Interviewer: The target is the plasmid stabilization protein from Caulobacter, possibly one domain of it: MRVRLAATARRDVLRLADFLQERNPAAAKRAMDAIEAGLLSLSEMAERGYRARLGSMRQLFVPFGRAGYVMQYLVDEGEVVVLRIIHALEDR
The starting template is this nanobody: QVQLQESGGGLVQAGGSLRLSCAASGSTFSTNTVTWYRQAPGKQREWVATMFSKGIEIYASSVEGRFTLSRDNAKNTVYLQMNSLKPEDTAVYYCNLLTSDGVYWGQGTQVTVSS

Co-folded model of the target and the binder:
């Protein structure tokens, strides 16, 4: 099963990286690695045949630093589509 | 001392193809994040594509399906294969390397797509 990022999630990745990379390259590197690990985890879950209703929104928490990231995604037959990647404290 | 060198730019007719290269010294691509950006005259720098350290690739919507990243670890080089080029792809293309020690940029390579 494939994992892909919607345009909104791609922009979320860039926004997070841009915020960090000039301020703290080490943290930016770790954040990008954490995001990749989350994407690979979703690919693994999809390959294990886990089922979800078509179009239902789901969330995956990716630990990073003190808070982490939340990946919002949909499962559509044959693939996982990541819609947003949000720092866990940003919307509060 | 980390250095990046882009190459492979040039003049090409619309619909044509180019392959850009980014060669690194003093660090490696295999454990780091590589991003291509581009900047046209009078415009802000635009993100093009990123290859994460374990090989996941993401692309800007304007280039998805036309541009492809690849990596040759033996040559310590990342490539950007650009197909179906359009005049709006005209820009200076920059390679960016994100490591735990810093962010590094190449000097850029000019791509010009004529109609």
């Amino acid at each position: 099963m494939r994992v892909r990022l919607a345009a909104t999630a791609r922009r979320d990745v860039l926004r997070l990286a841009d915020f960090l990379q000039e301020r703290n390259p080490a943290a930016a590197k770790r954040a990008m690695d954490a995001i990749e690990a989350g994407l690979l985890s979703l690919s693994e879950m999809a390959e294990r045949g886990y089922r979800a209703r078509l179009g239902s929104m789901r969330q995956l928490f990716v630990p990073f630093g003190r808070a982490g990231y939340v990946m919002q995604y949909l499962v559509d037959e044959g693939e996982v589509v990541v819609l947003r990647i949000i720092h866990a404290l940003e919307d509060r | 001392q980390v250095q990046l060198q882009e190459s492979g730019g040039g003049l090409v007719q619309a619909g044509g193809s180019l392959r850009l290269s980014c060669a690194a010294s003093g660090s490696t691509f295999s454990t780091n994040t590589v991003t291509w950006y581009r900047q046209a005259p009078g415009k802000q720098r635009e993100w093009v594509a990123t290859m994460f350290s374990k090989g996941i690739e993401i692309y800007a919507s304007s280039v998805e399906g036309r541009f492809t990243l690849s990596r040759d670890n033996a040559k310590n080089t990342v490539y950007l294969q650009m197909n179906s080029l359009k005049p709006e792809d005209t820009a200076v293309y920059y390679c960016n390397l994100l490591t735990s020690d810093g962010v590094y940029w190449g000097q850029g390579t000019q791509v010009t797509v004529s109609s």
Where do they meet?

Designer: Numbering simply runs along each chain. The target offers a mostly helical face mixing greasy residues (L14, M32, I35, L39) with charged ones (R10, D18, K29, D33, E36). On the nanobody, CDR2 lies over E36 and its neighbours, CDR3 sits near P25 and K29, and framework E64 forms a salt bridge with target R10. Structures and binding effects here are all inferred by computation; none has been observed in an experiment.

Interviewer: The first variant combines G55K and I58W in CDR2 with T99Q in CDR3. How does it fare?

Designer: It is predicted to be strongly damaging, so the template stays. K55 keeps its backbone H-bond to target E36, and W58 still covers L5 and V13 while adding R10. Elsewhere, though, N32 loses K29, W47 loses R10 and F52 loses I35. Perhaps the bulky tryptophan disturbs its neighbours, but three substitutions changed together.

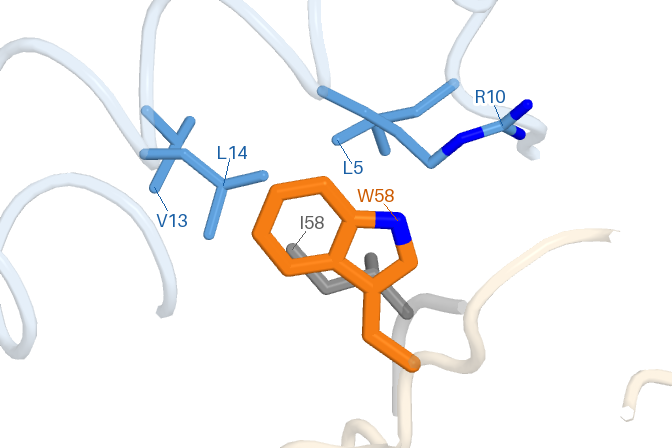
I58W beside target residues L5, R10, V13 and L14, with the old side chain gray, the new one orange and the target blue. The close-ups each come from a single predicted structure, whose polar contacts are dashed; the text follows the consensus of the predictions, so the two can differ.

Interviewer: Next, G55S and Y59S, both in CDR2?

Designer: Tolerated: predicted affinity is about level with the template, which is kept. Both positions hold the target through their backbone, 55 to E36 and 59 to R10, and both bonds survive. That probably explains why such different side chains cost so little. S61 also gains an H-bond to R10, without a visible benefit.

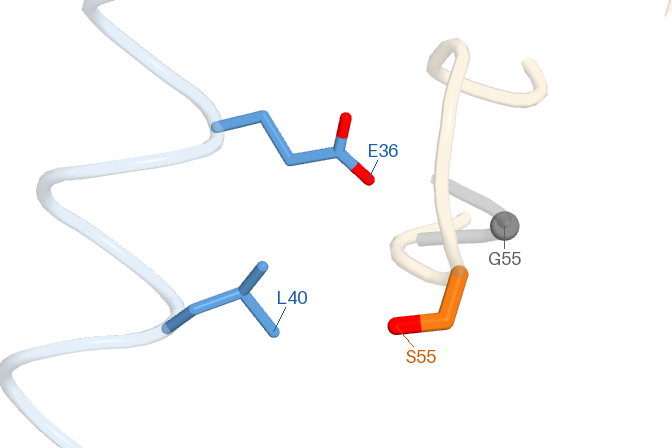
G55S near target residues E36 and L40.

Interviewer: What about I58N in CDR2 with L98F and V103L in CDR3?

Designer: The calculation disfavors this variant heavily, and the template is unchanged. I58 had packed on L5 and V13, L98 on P25, A28 and K29, and V103 on Q21 and P25. The model offers no trustworthy placement for the new side chains. Polar asparagine is a poor match for the greasy L5 and V13, a likely contributor, though the share of each substitution is unknown.

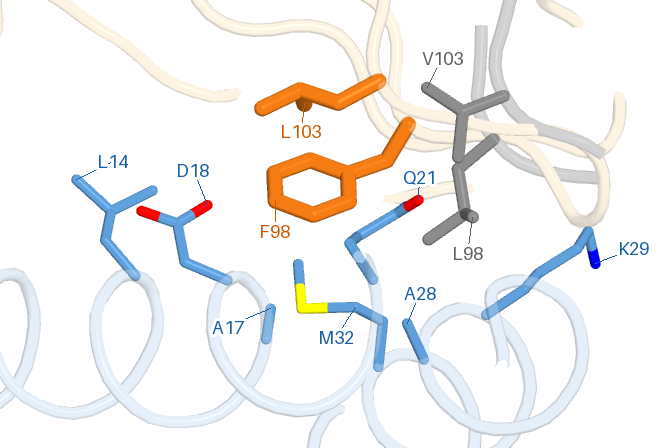
L98F and V103L near target residues L14, A17, D18, Q21, A28, K29 and M32.

Interviewer: And I58F in CDR2 with S100D in CDR3?

Designer: This one scores above the template and replaces it. F58 keeps L5 and V13 and adds R10, while D100 now packs on K29, which S100 hardly reached. A larger greasy ring and an acid near a lysine both plausibly help, but the pair was not separated. The gain comes despite N32 losing K29 and L98 losing P25.

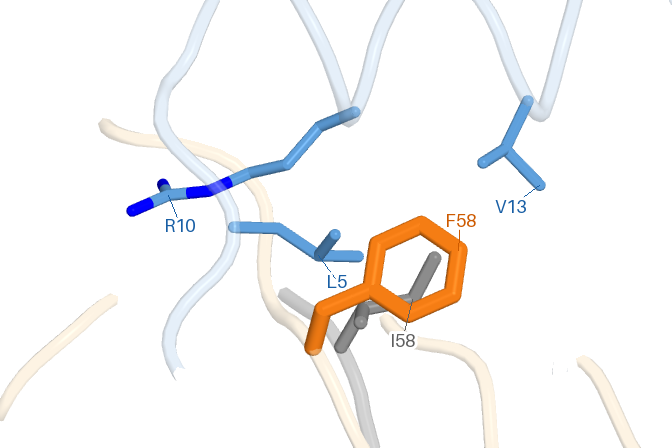
I58F against target residues L5, R10 and V13.

Interviewer: On that new template, T28K in CDR1 and K54R in CDR2?

Designer: No real change is predicted, so the template carries on as it was. Position 28 has no steady contact with the target before or after. R54 repeats what K54 did, with a backbone H-bond to E36 and packing on E36 and L40. Lysine and arginine are both long and positive, which suits an acidic neighbour equally well here.

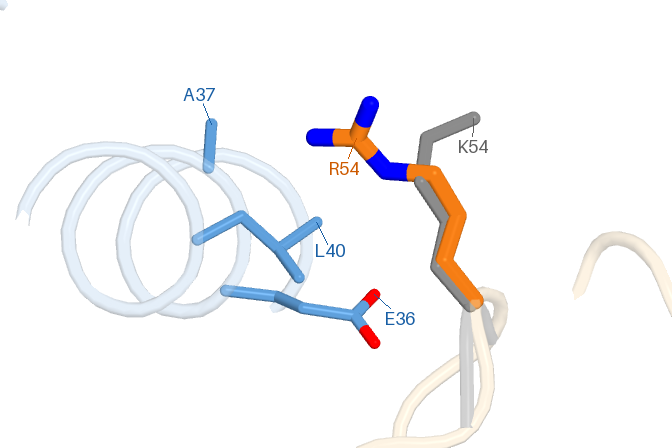
K54R near target residues E36, A37 and L40.

Interviewer: Three neighbours in CDR3 come next: L98D, T99W and D100Y.

Designer: Predicted affinity is much lower, and the template holds. L98 had packed on Q21, A28 and K29, and D100 on K29; T99 made only slight contact. No reliable pose emerges for the variant, so its new contacts can't be read. One plausible cost is replacing greasy L98 with a charged, shorter side chain, but the blame can't be divided.

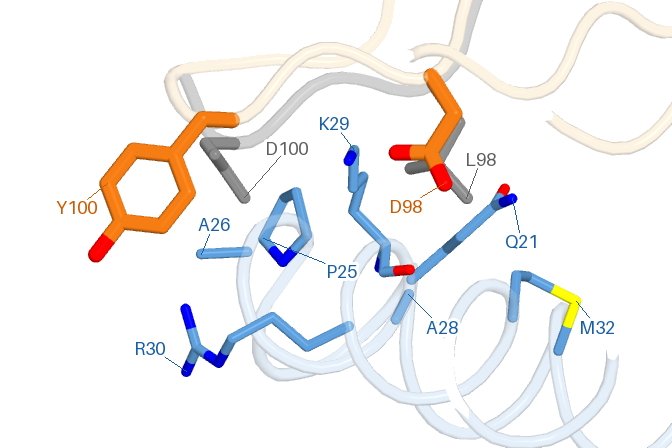
L98D and D100Y, laid onto the earlier design's pose, near target residues Q21, P25, A26, A28, K29, R30 and M32.

Interviewer: F52W in CDR2 with D100E in CDR3?

Designer: Strongly disfavored by the calculation; the template remains. The contacts don't explain it well. W52 keeps M32, I35 and E36 and even adds V13 and L39, E100 still packs on K29, and N32 regains K29. The one recorded loss is the backbone H-bond from Y59 to R10, so more contact does not guarantee a better score.

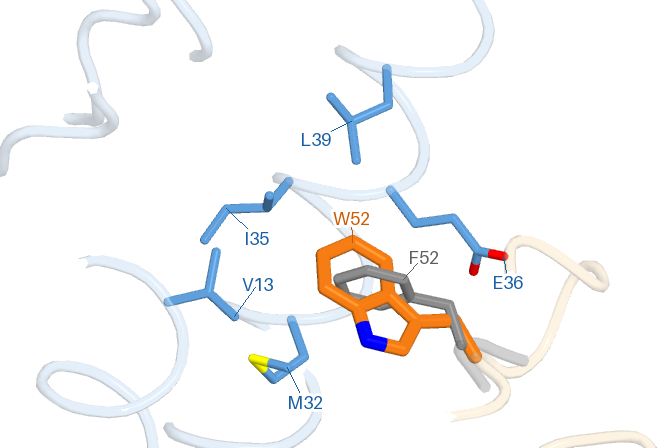
F52W over target residues V13, M32, I35, E36 and L39.

Interviewer: Then F52N, K54G and F58L, all in CDR2?

Designer: Far below the template, which is retained. F52 had covered M32, I35 and E36, K54 had engaged E36 and L40, and F58 had packed on L5, R10 and V13. With the substitutions, the interface is not modelled with confidence. Losing an aromatic ring at 52 and the whole side chain at 54 probably strips away contact, though the effects are entangled.

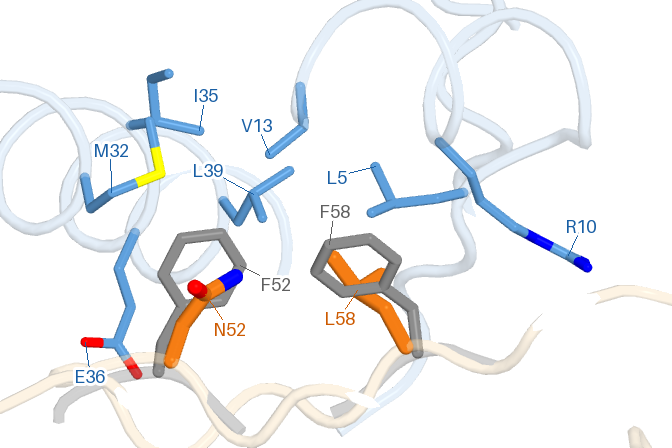
F52N and F58L, laid onto the earlier design's pose, near target residues L5, R10, V13, M32, I35, E36 and L39.

Interviewer: K54F and I56H in CDR2, with D100Y in CDR3?

Designer: Predicted to be severely damaging, so nothing is carried forward. K54 and I56 had both bonded to E36 through their backbones, with I56 also packing on L39 and L40, and D100 had packed on K29. The replacements have no dependable pose. Two charged side chains disappear beside oppositely charged target residues, which may matter, but no single substitution can be held responsible.

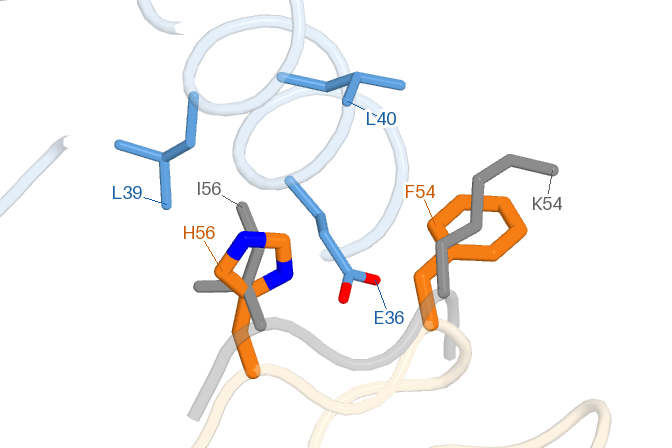
I56H and K54F near target residues E36, L39 and L40.

Interviewer: What happens with S53K and Y59F in CDR2 plus L98R in CDR3?

Designer: The variant is favored by the calculation and becomes the template. S53 had H-bonded to D33 and E36; K53 gives those up for a salt bridge with D33, despite sitting close to the like-charged K29. R98 trades packing on K29 for a salt bridge with D18 and an H-bond to Q21. F59 keeps the backbone bond to R10. The new opposite-charge pairs are the likeliest source of the gain, though which matters more is open.

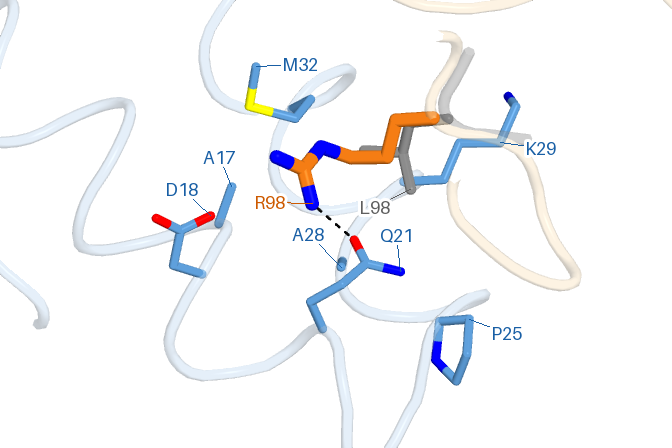
L98R near target residues A17, D18, Q21, P25, A28, K29 and M32.

Interviewer: Now F58I in CDR2 and D101S in CDR3?

Designer: Predicted affinity is lower, and the template stands. I58 holds R10 and V13 but loses L5, in keeping with a smaller side chain covering less. D101 had only grazed P25, and S101 makes no steady contact. R98 also stops packing on Q21, and D100 loses its backbone bond to A26, so position 58 may not be the whole story.

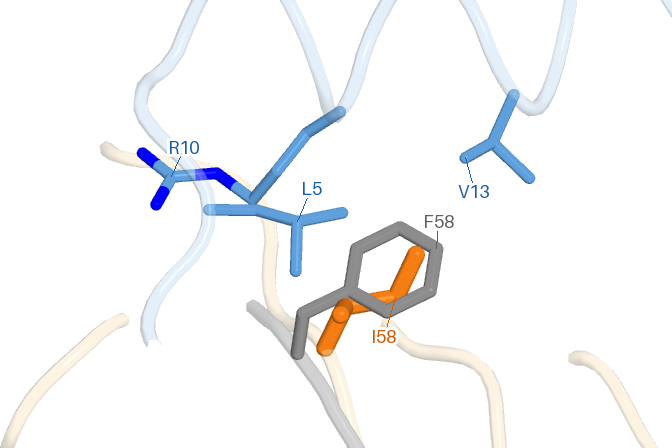
F58I against target residues L5, R10 and V13.

Interviewer: R98N, T99Y and G102V, all in CDR3?

Designer: This falls far below the template, which is kept. R98 had been paired with D18 and bonded to Q21, while T99 and G102 touched the target only lightly. No credible pose replaces that arrangement. Asparagine carries no charge, so it cannot restore the salt bridge; that is a probable part of the loss, alongside two bulkier neighbours.

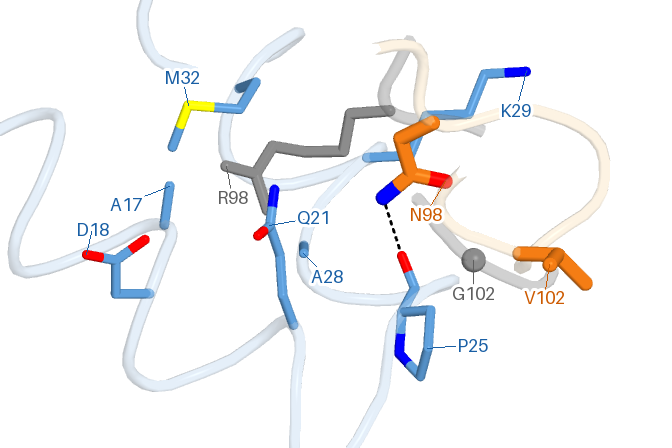
R98N and G102V near target residues A17, D18, Q21, P25, A28, K29 and M32.

Interviewer: K53A, K54R and I56V in CDR2?

Designer: Scores below the template, so it is set aside. A53 gains a backbone H-bond to E36 but gives up the salt bridge with D33. R54 matches K54's contacts, and the slimmer V56 loses L39 while keeping E36 and L40. The missing charge at 53 and reduced greasy surface at 56 are both reasonable suspects.

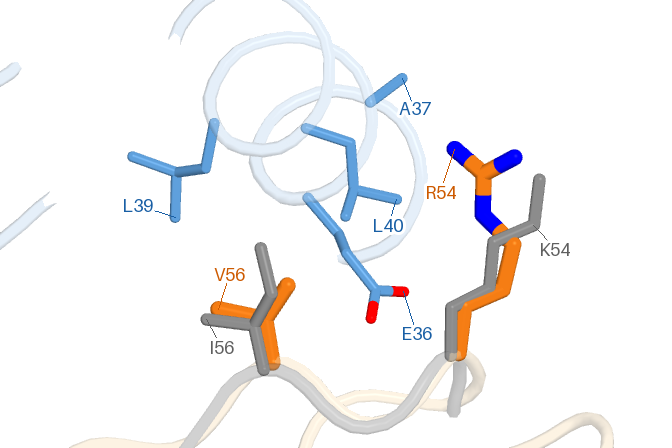
I56V and K54R near target residues E36, A37, L39 and L40.

Interviewer: T31A in CDR1, with T50F and I56F in CDR2?

Designer: Predicted to be advantageous, and it takes over as the template. F50 packs on V13 and L14, where T50 made only faint contact. F56 keeps E36 and L39, swaps L40 for V3 and L5, and F58 picks up L14. A31 preserves the backbone H-bond to K29. Extra aromatic surface against greasy residues probably drives the gain, even though R98 loses its H-bond to Q21.

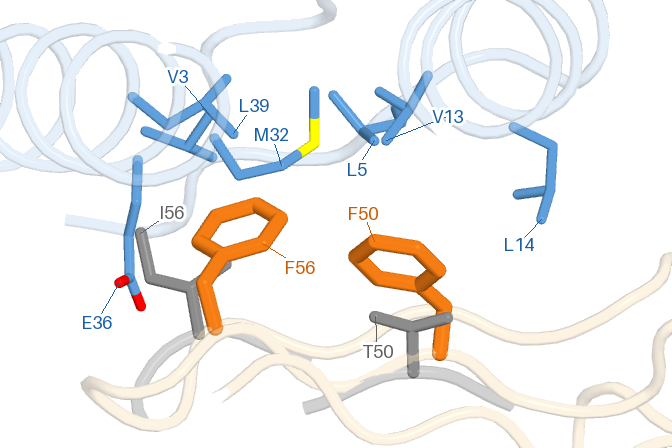
I56F and T50F near target residues V3, L5, V13, L14, M32, E36 and L39.

Interviewer: G55E, F58L and F59Y in CDR2?

Designer: The calculation marks it down, and the template is unchanged. L58 retains L5, R10 and V13 but drops L14, consistent with losing the broader ring. E55 adds packing on L40 yet puts an acid beside E36, a possible penalty. Y59 keeps its backbone bond to R10, so there is no visible loss there.

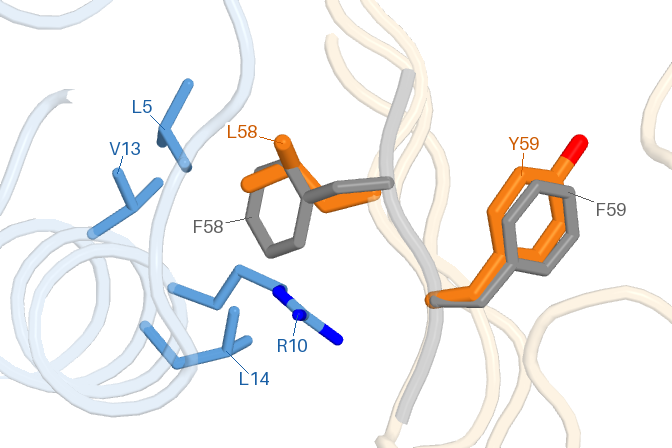
F58L and F59Y near target residues L5, R10, V13 and L14.

Interviewer: T35F in CDR1 and F58Y in CDR2?

Designer: Lower predicted affinity again, with the template retained. F35 now packs on L14, and Y58 H-bonds to the backbone of V3 while packing on R4, L5, R10 and L39. Against that, Y58 loses V13 and L14, and F56 loses L5 and its backbone bond to E36. The new polar bond apparently doesn't repay the disruption, though F35 may share in causing it.

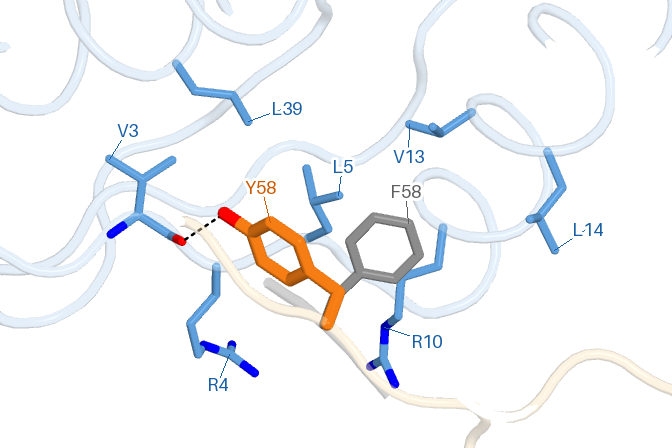
F58Y near target residues V3, R4, L5, R10, V13, L14 and L39.

Interviewer: And F50Y, F52L and G55N, again in CDR2?

Designer: A large predicted loss, so the template stays put. Y50 leaves V13 and L14 and only grazes M32. L52 keeps E36 alone, giving up V13, M32, I35 and L39. N55 no longer bonds to E36, and F56 loses its own backbone bond there. Lost aromatic packing is a likely factor, but the three substitutions can't be ranked.

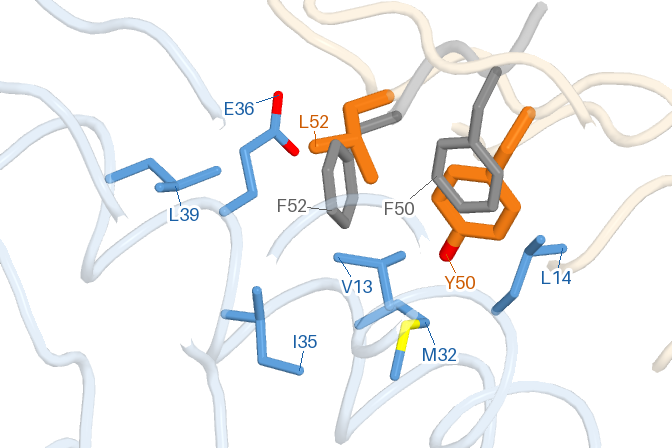
F52L and F50Y near target residues V13, L14, M32, I35, E36 and L39.

Interviewer: Which design stands at the end?

Designer: The template carrying T31A, T50F, S53K, I56F, I58F, Y59F, L98R and S100D, predicted to be far better than the start. Its sequence: QVQLQESGGGLVQAGGSLRLSCAASGSTFSANTVTWYRQAPGKQREWVAFMFKKGFEFFASSVEGRFTLSRDNAKNTVYLQMNSLKPEDTAVYYCNLRTDDGVYWGQGTQVTVSS

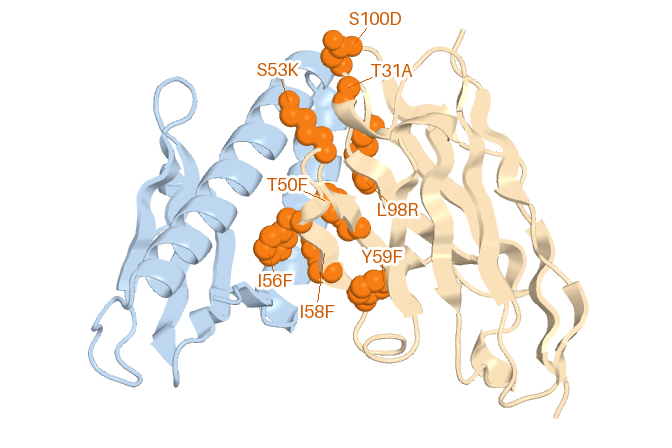
The whole final complex, target pale blue and nanobody pale orange, with side chains that differ from the start shown as orange spheres.

Interviewer: So what does this target want from a binder?

Designer: The predictions favor an aromatic CDR2 core: phenylalanine at 50, 52, 56 and 58, lying over V3, L5, V13, L14, M32, I35 and L39. At 58, every replacement of phenylalanine came in a lower-scoring variant, always with other substitutions. Tryptophan at 52 also did badly in company, so size alone is not the aim.

Around that core, charge should complement the target. Lysine at 53 faces D33, arginine at 98 faces D18, aspartate at 100 lies by K29, and framework E64 pairs with R10. At 54, lysine or arginine seems to serve equally well.

Some positions work mainly through their backbone. Position 59 accepts serine, and phenylalanine appears in the best design; 31 accepts alanine. Position 55 tolerates serine, but lysine, glutamate and asparagine there all came in losing combinations.

The predictions advise against polar side chains at 52 and 58, and against leucine at 52. They also give no support to tyrosine at 100 or bulky aromatics at 99. Those warnings come from combined substitutions, so each is a lead to test singly, not a settled rule.